The target is a PEGA domain-containing protein from Candidatus Bathyarchaeota, possibly just one domain of it.

Target sequence: MINQDAKARIAGQIIDEKGVPVGGVMITCDGEENRTLFDGSYKFDDLEPGPHIIEIALEGYGIQRREIEAREGGESTLDFHLEPEAGDAKIYGYVLDKVTGEPARTGGSLYMYRLTSNRSISFDPETGYFEVVHLPPGTYTLWTSVLGYEDEKKTVVVEEGDERRTDFLIRKAEIEPPLG

Starting design, a 64-residue minibinder: DLEDAIFRFLLAELQNGFMSREELEELYNEYVRRYEESTDGRERRKLGKIMQHIKYLYKFFFEQ

Folding the sequences together gives this model.
């Protein structure tokens, strides 16, 4: 017989700095995924008693990782009160056609990935200039996707207070195949 | 703006498993058709941006 009374549960709520529930985001317990409900609540059932690692990674809030001891046969509550991740680093540069040195005007964007979050970053169509400010220290993947051009991906590591220049000299694509 | 809203919407749909590879492909092809039919440069740049949002998300979720 599996002894259900020996299993543990962890549950809680995620609330942002303004007191608003954070719904629809991934949360893990020892790597096992679940998602918060609209009211910010989450749960993990059928856990072994003992220590567990609960983790949420959310754009603008960084990684929140907490250890909690799960009680045998009971429910342990772990709430997250998120604070925005502070930062003063900057990544900037130009997205330019590698051959002409001029900005691409066909339509496109950069994308910045850190942790589990993606952001679209615009560049100025007249100059190619882009910047992202108030970044916490970390490793950022930047990826260009511009219509008619090959993608370019770079990994950028920034430290506190860095102003890191990262230019993208992109090459026209020979053929733009459909997806699939 | 609209292009950013579309990116965030599609990202959320894909993260939650509410959009399939095939549905994203169909959406991309629809924007390609709109792009090909448009003669206004400003509109074409916006449509192009949306196309590239979809292409990036497709590669991110289905080609890793």
């Amino acid at each position: 017989m599996i002894n259900q009374d020996a299993k543990a549960r962890i549950a809680g709520q995620i609330i942002d700095e303004k007191g608003v529930p954070v719904g629809g985001v991934m949360i893990t317990c020892d790597g096992e995924e679940n998602r918060t409900l609209f009211d910010g609540s989450y749960k993990f059932d059928d856990l072994e008693p003992g220590p567990h690692i609960i983790e949420i990674a959310l754009e603008g809030y960084g990684i929140q990782r907490r250890e909690i001891e799960a009680r045998e046969g009971g429910e342990s509550t772990l709430d997250f009160h998120l604070e925005p991740e502070a930062g003063d680093a900057k990544i900037y540069g130009y997205v330019l056609d590698k051959v002409t040195g001029e900005p691409a005007r066909t339509g496109g964007s950069l994308y910045m990935y850190r942790l589990t979050s993606n952001r679209s970053i615009s560049f100025d169509p007249e100059t190619g200039y882009f910047e992202v400010v108030h970044l916490p220290p970390g490793t950022y993947t930047l990826w260009t996707s511009v219509l008619g051009y090959e993608d370019e991906k770079k990994t950028v590591v920034v430290e506190e207070g860095d102003e890191r220049r990262t230019d993208f000299l992109i090459r026209k694509a020979e053929i733009e195949p459909p997806l699939g | 703006d609209l292009e950013d809203a579309i990116f965030r919407f599609l990202l959320a749909e894909l993260q939650n498993g509410f959009m399939s590879r095939e549905e994203l492909e169909e959406l991309y092809n629809e924007y390609v058709r709109r792009y090909e039919e448009s003669t206004d440069g400003r509109e074409r740049r916006k449509l192009g941006k949306i196309m590239q949002h979809i292409k990036y998300l497709y590669k991110f979720f289905f080609e890793q």

The site centres on target strands carrying Y111, Y113, N118, W143 and S145, flanked by loops at R105 to G107, L147 and E176 to G180. The starting binder meets it mainly through helix 3, with help from helices 1 and 2. All structures and binding outcomes here are computed, and none has been measured.

## Step 1: F18R, K49Q, Y56F

With F18R, K49Q and Y56F, the binder is predicted to bind more loosely, so the starting design stays. In helix 3, losing the Y56 hydroxyl preserves packing against target Y111 and W143 but removes the hydrogen bond to target N118. Binder Q49 hydrogen bonds to target S109 instead of S122, and loop position 18 makes no steady contact either way. The lost N118 bond is a plausible cause, but no mutation is tested alone.

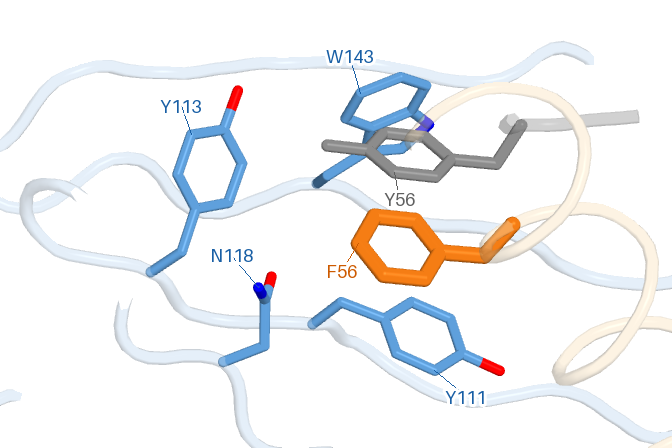
Y56F beside target Y111, Y113, N118 and W143, with the old side chain gray, the new one orange and target residues blue. Only one of the repeated predictions is pictured each time, with dashes for its possible hydrogen bonds; the description keeps to bonds found in a majority of the models.

## Step 2: K49I

Compared with the starting design, K49I ranks higher for predicted binding and is carried forward. The lysine lay against target S109 and hydrogen bonded to S122, whereas isoleucine settles against G107 and G108. Glycines leave the backbone exposed, which probably suits a compact hydrophobic side chain. Binder D4 also gains a hydrogen bond to target S120.

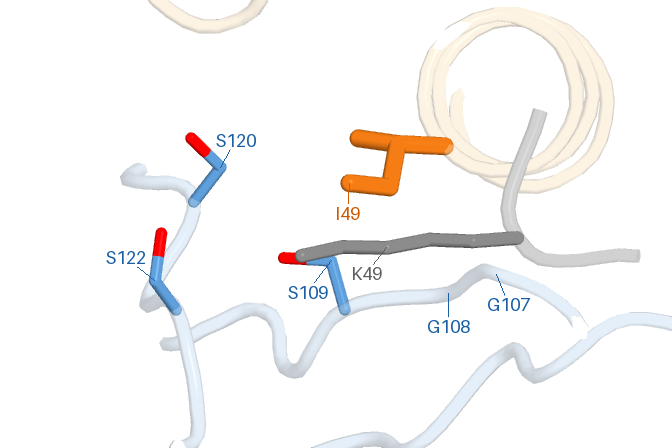
K49I with target G107, G108, S109, S120 and S122.

## Step 3: M51I, K59R

Together, M51I and K59R compromise the predicted affinity and are dropped. In helix 3, M51 touched target L147, which the shorter, branched isoleucine no longer steadily reaches. Binder R59 keeps the lysine's contact with target W143 and its salt bridge to D151, so position 51 is the likelier culprit.

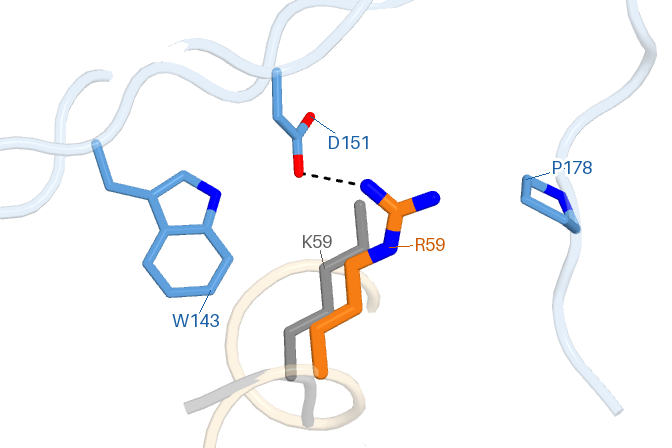
K59R with target W143, D151 and P178.

## Step 4: D4Q, Y58R

When D4Q and Y58R enter the best design so far, predicted binding weakens sharply, and neither is kept. Binder position 4, in helix 1, switches its hydrogen bond from target S120 to N118. Arginine at binder position 58 loses the tyrosine's hydrophobic contact with target L179. The whole binder sits differently, so these changes may be effects of the move as well as causes.

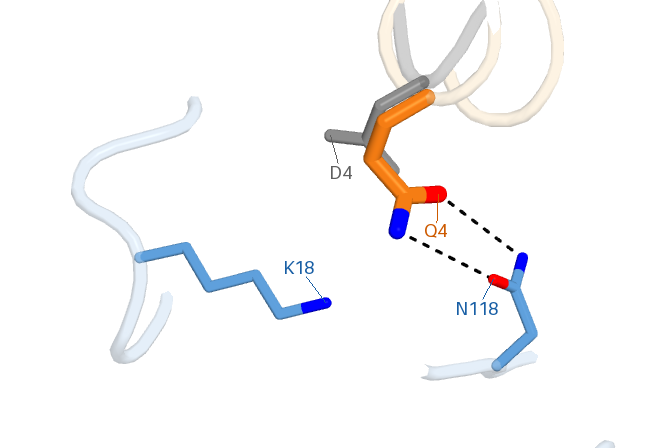
D4Q with target K18 and N118, the old binder overlaid on the new pose.

## Step 5: F60L

With F60L, the binder is expected to bind far more loosely, so phenylalanine stays. Near the end of helix 3, its ring rested against target Y113, while leucine only grazes target N118. Leucine is hydrophobic too, which suggests that the ring's reach and flat face are what count.

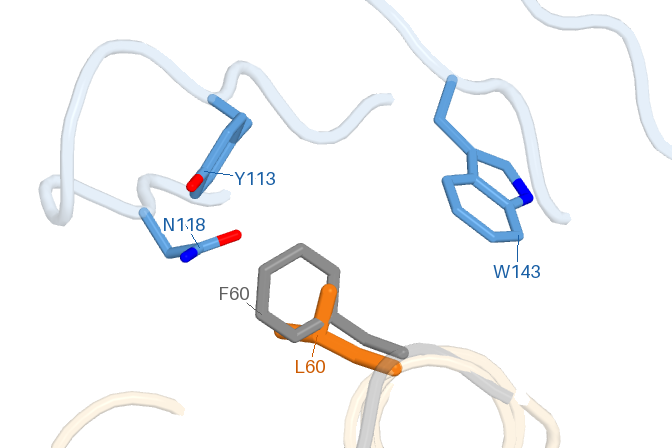
F60L with target Y113, N118 and W143.

## Step 6: L11D

Against the best design so far, L11D ranks far lower for predicted binding and is discarded. In helix 1, leucine lay against target N118. Aspartate keeps that contact and adds a hydrogen bond, though binder D4 loses its bond to target S120. Stripping water from a charged group may cost more than the new bond repays.

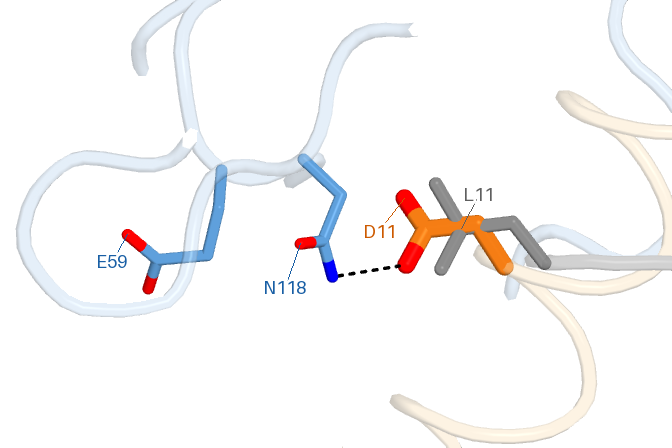
L11D with target E59 and N118.

## Step 7: Y35H, F60W

Y35H and F60W together conserve the predicted affinity, leaving the best design so far in place. In helix 2, H35 meets target L147 as the tyrosine did. Binder W60 retains target Y113 and also reaches W143. Both positions appear to accept another ring, though opposing effects could cancel.

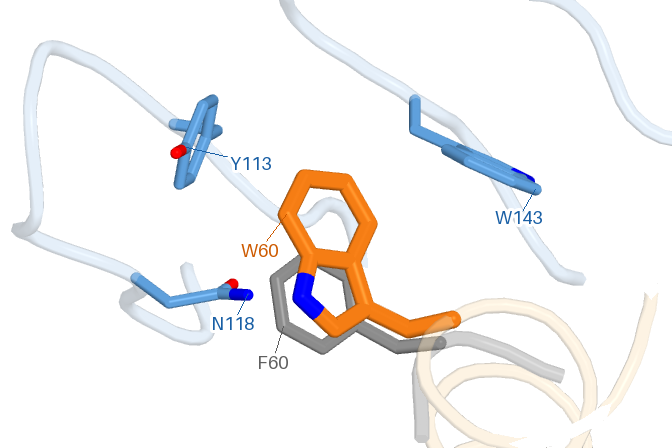
F60W with target Y113, N118 and W143.

## Step 8: L11V, E25F, F60I

Introducing L11V, E25F and F60I greatly weakens predicted binding, and all are dropped. In an altered pose, binder V11 meets target T116 instead of N118, and F25 loses the glutamate's faint contact with target L179 and G180. Binder I60 leaves target Y113 and just brushes L115. That echoes F60L, although the other mutations may share the blame.

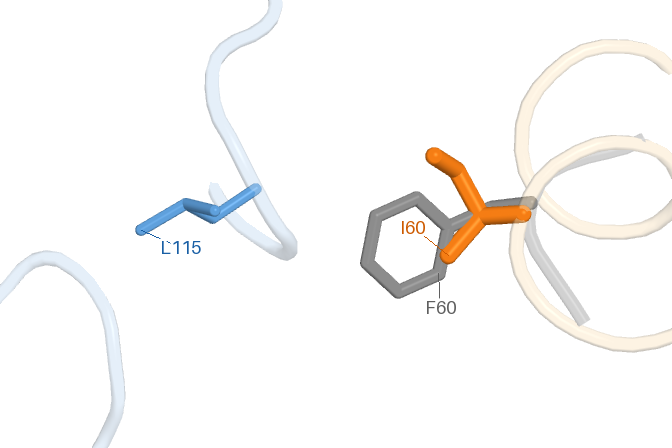
F60I with target L115, the old binder overlaid on the new pose.

## Step 9: Q52L

With Q52L, the binder is predicted to hold the target more loosely, so glutamine stays. Leucine at this central helix 3 position still touches target G108, S145, V146 and L147, and the backbone hydrogen bond with Y111 survives. It cannot make the side-chain bond to S145, however, and binder Y35 and I49 lose contact with target L147 and G107, respectively. A polar tip seems useful here.

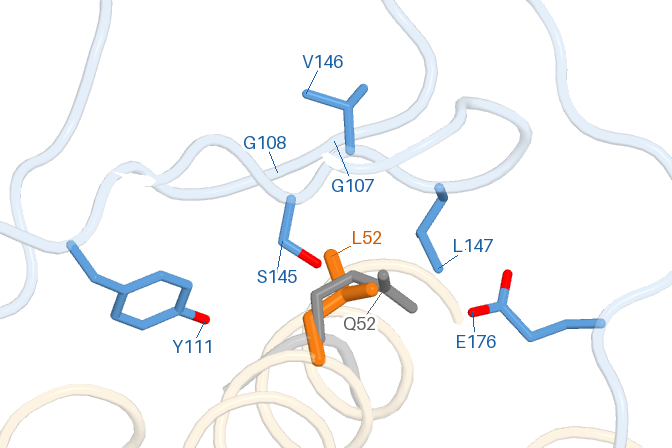
Q52L with target G107, G108, Y111, S145, V146, L147 and E176.

## Step 10: L11Y, E13L, F18W

The variant with L11Y, E13L and F18W ranks below the best design so far for predicted binding and is set aside. Binder Y11 keeps target N118 and adds packing and a hydrogen bond at the T116 backbone. Binder position 13 stays clear of the target, and W18 lies against target R35 as F18 did. These contacts do not explain the loss.

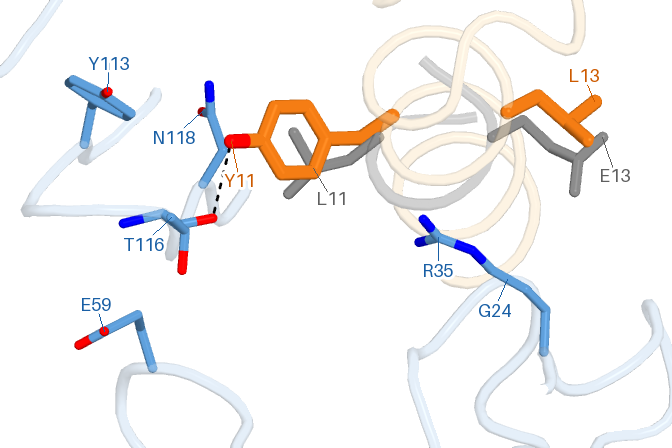
L11Y and E13L with target G24, R35, E59, Y113, T116 and N118.

## Step 11: F9V

F9V leaves the computed affinity about the same and is not adopted. The helix 1 phenylalanine touched target F38, and the smaller valine makes no steady contact. That aromatic pairing apparently contributes little.

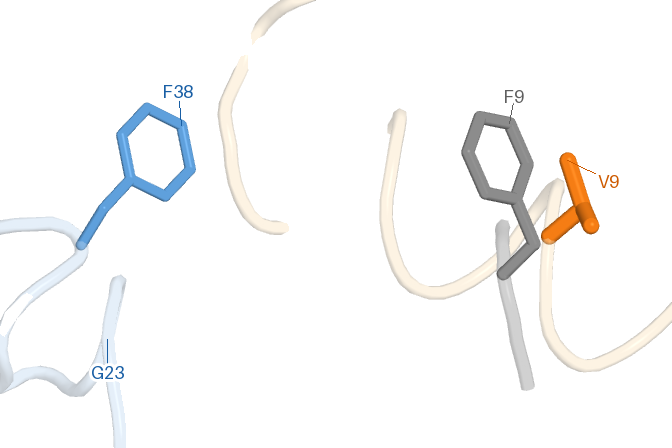
F9V with target G23 and F38.

## Step 12: F18W, R45Q, I49E

When F18W, R45Q and I49E are introduced, predicted binding weakens, so none is kept. Binder position 18 loses target R35, while Q45 in helix 3 meets target R105 more closely than the arginine did. Binder E49 only skims target G107 and G108, where isoleucine fitted closely. Losing that hydrophobic fit is a likely cause, though it is not isolated.

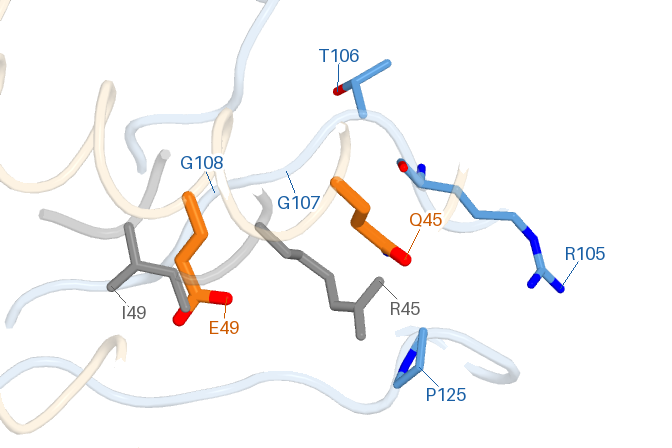
R45Q and I49E with target R105, T106, G107, G108 and P125.

## Step 13: Y35F

With Y35F, the binder is expected to bind as before, and tyrosine is retained. Either ring rests against target L147, so the hydroxyl looks dispensable.

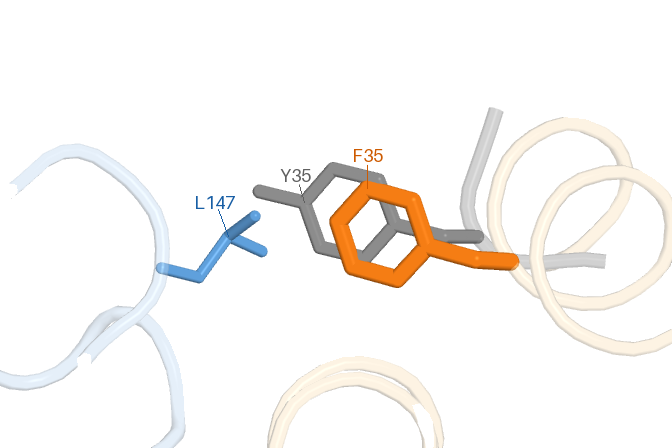
Y35F with target L147.

## Step 14: F9Y

F9Y ranks level with the best design so far for predicted binding and is not taken up. Tyrosine meets target F38 just as phenylalanine did. Together with F9V, this suggests a tolerant position.

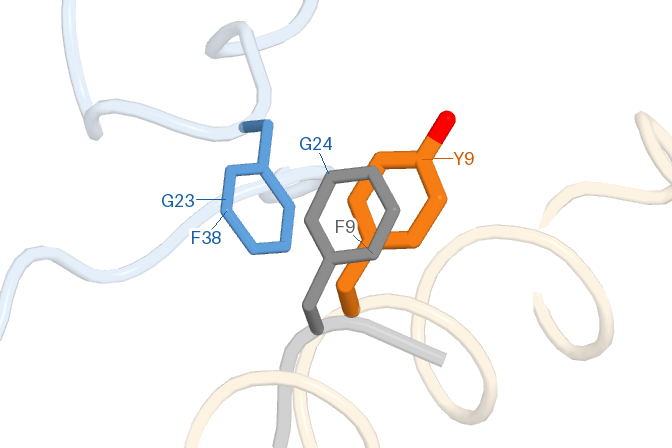
F9Y with target G23, G24 and F38.

## Step 15: F18A, R45Y, Q52E

F18A, R45Y and Q52E improve the predicted affinity, and all are carried forward. Binder R45 only brushed the target loop around R105, whereas Y45 lies against R105, G107 and P125, trading a positive charge near an arginine for a broad ring. Binder E52 keeps the glutamine's contacts and adds a hydrogen bond to the target V146 backbone, but brings a like charge near target E176. Binder A18 gives up most of the contact with target R35. The tyrosine is an appealing explanation, but the gain belongs to the set.

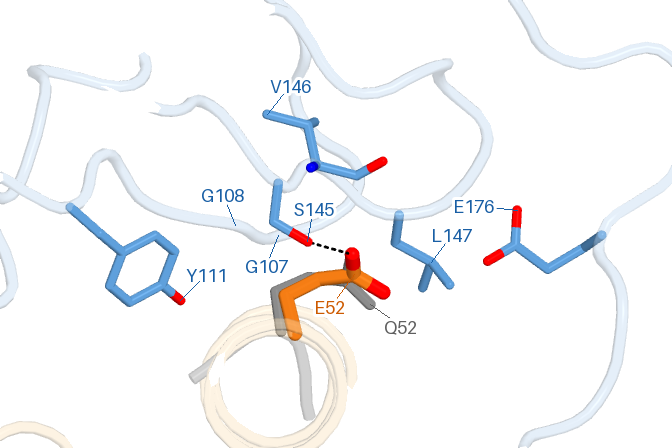
Q52E with target G107, G108, Y111, S145, V146, L147 and E176.

## Step 16: E25Q

Adding E25Q leaves predicted binding essentially unchanged, so glutamate stays. The helix 2 glutamate was only just in contact with target L179 and G180, and glutamine hydrogen bonds to the L179 backbone. A bond at this edge may be little better than one to water.

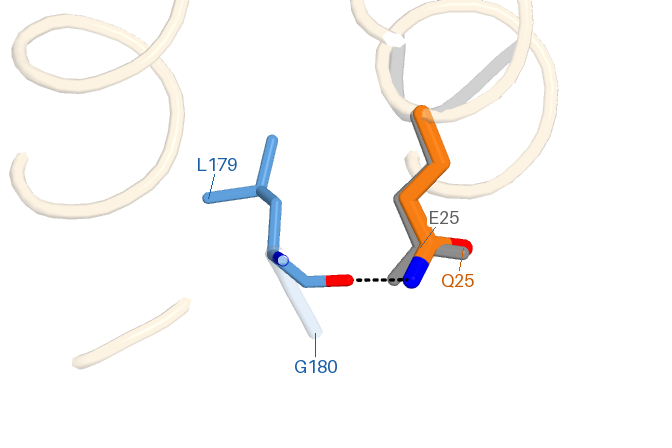
E25Q with target L179 and G180.

## Step 17: G48A, E52Q

With G48A and E52Q, the binder is predicted to bind more tightly, and both are kept. Alanine's methyl turns glycine's glancing contacts into packing against target G107 and L147, and it should also steady helix 3. Restoring binder Q52 gives up the hydrogen bond to target V146 but keeps the one to S145 and removes the like charge near E176. Either mutation, or both, could explain the gain.

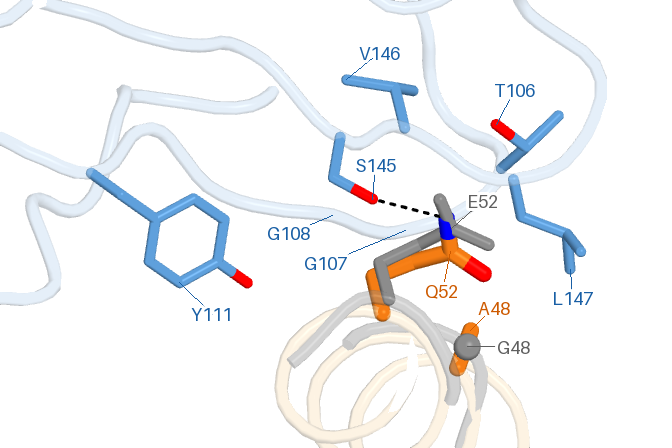
E52Q and G48A with target T106, G107, G108, Y111, S145, V146 and L147.

## What this target wants

The best design overall comes from step 17. It carries F18A, R45Y, G48A and K49I, and its predicted binding is far better than the start's, with a confidently modelled interface.

Final design: DLEDAIFRFLLAELQNGAMSREELEELYNEYVRRYEESTDGRERYKLAIIMQHIKYLYKFFFEQ

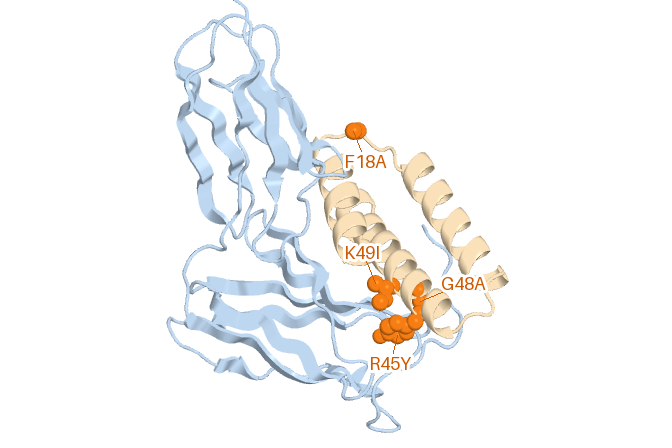
The final complex, with the target pale blue, the binder pale orange and side chains that differ from the start as orange spheres.

The predictions favor an interface carried by binder helix 3. Against the target's R105 to G108 stretch, they favor uncharged side chains that fit closely: isoleucine at binder position 49 and, with evidence only from combinations, tyrosine at 45 and alanine at 48. Position 52 seems to need a polar tip for target S145, and position 60 an aromatic ring for target Y113.

The best models also keep binder M51 against target L147, H53 and Y56 at target Y111 and N118, and Y58 against target L179. Binder K55 and K59 pair with target E176 and D151. None of these is tested alone.

In helix 1, the predictions favor keeping leucine at 11 against target N118. Binder positions 9, 25 and 35 tolerate some variation. Avoid aspartate at 11, leucine at 52, an aliphatic side chain at 60 and probably a charge at 49, and do not assume that an extra hydrogen bond will improve predicted binding.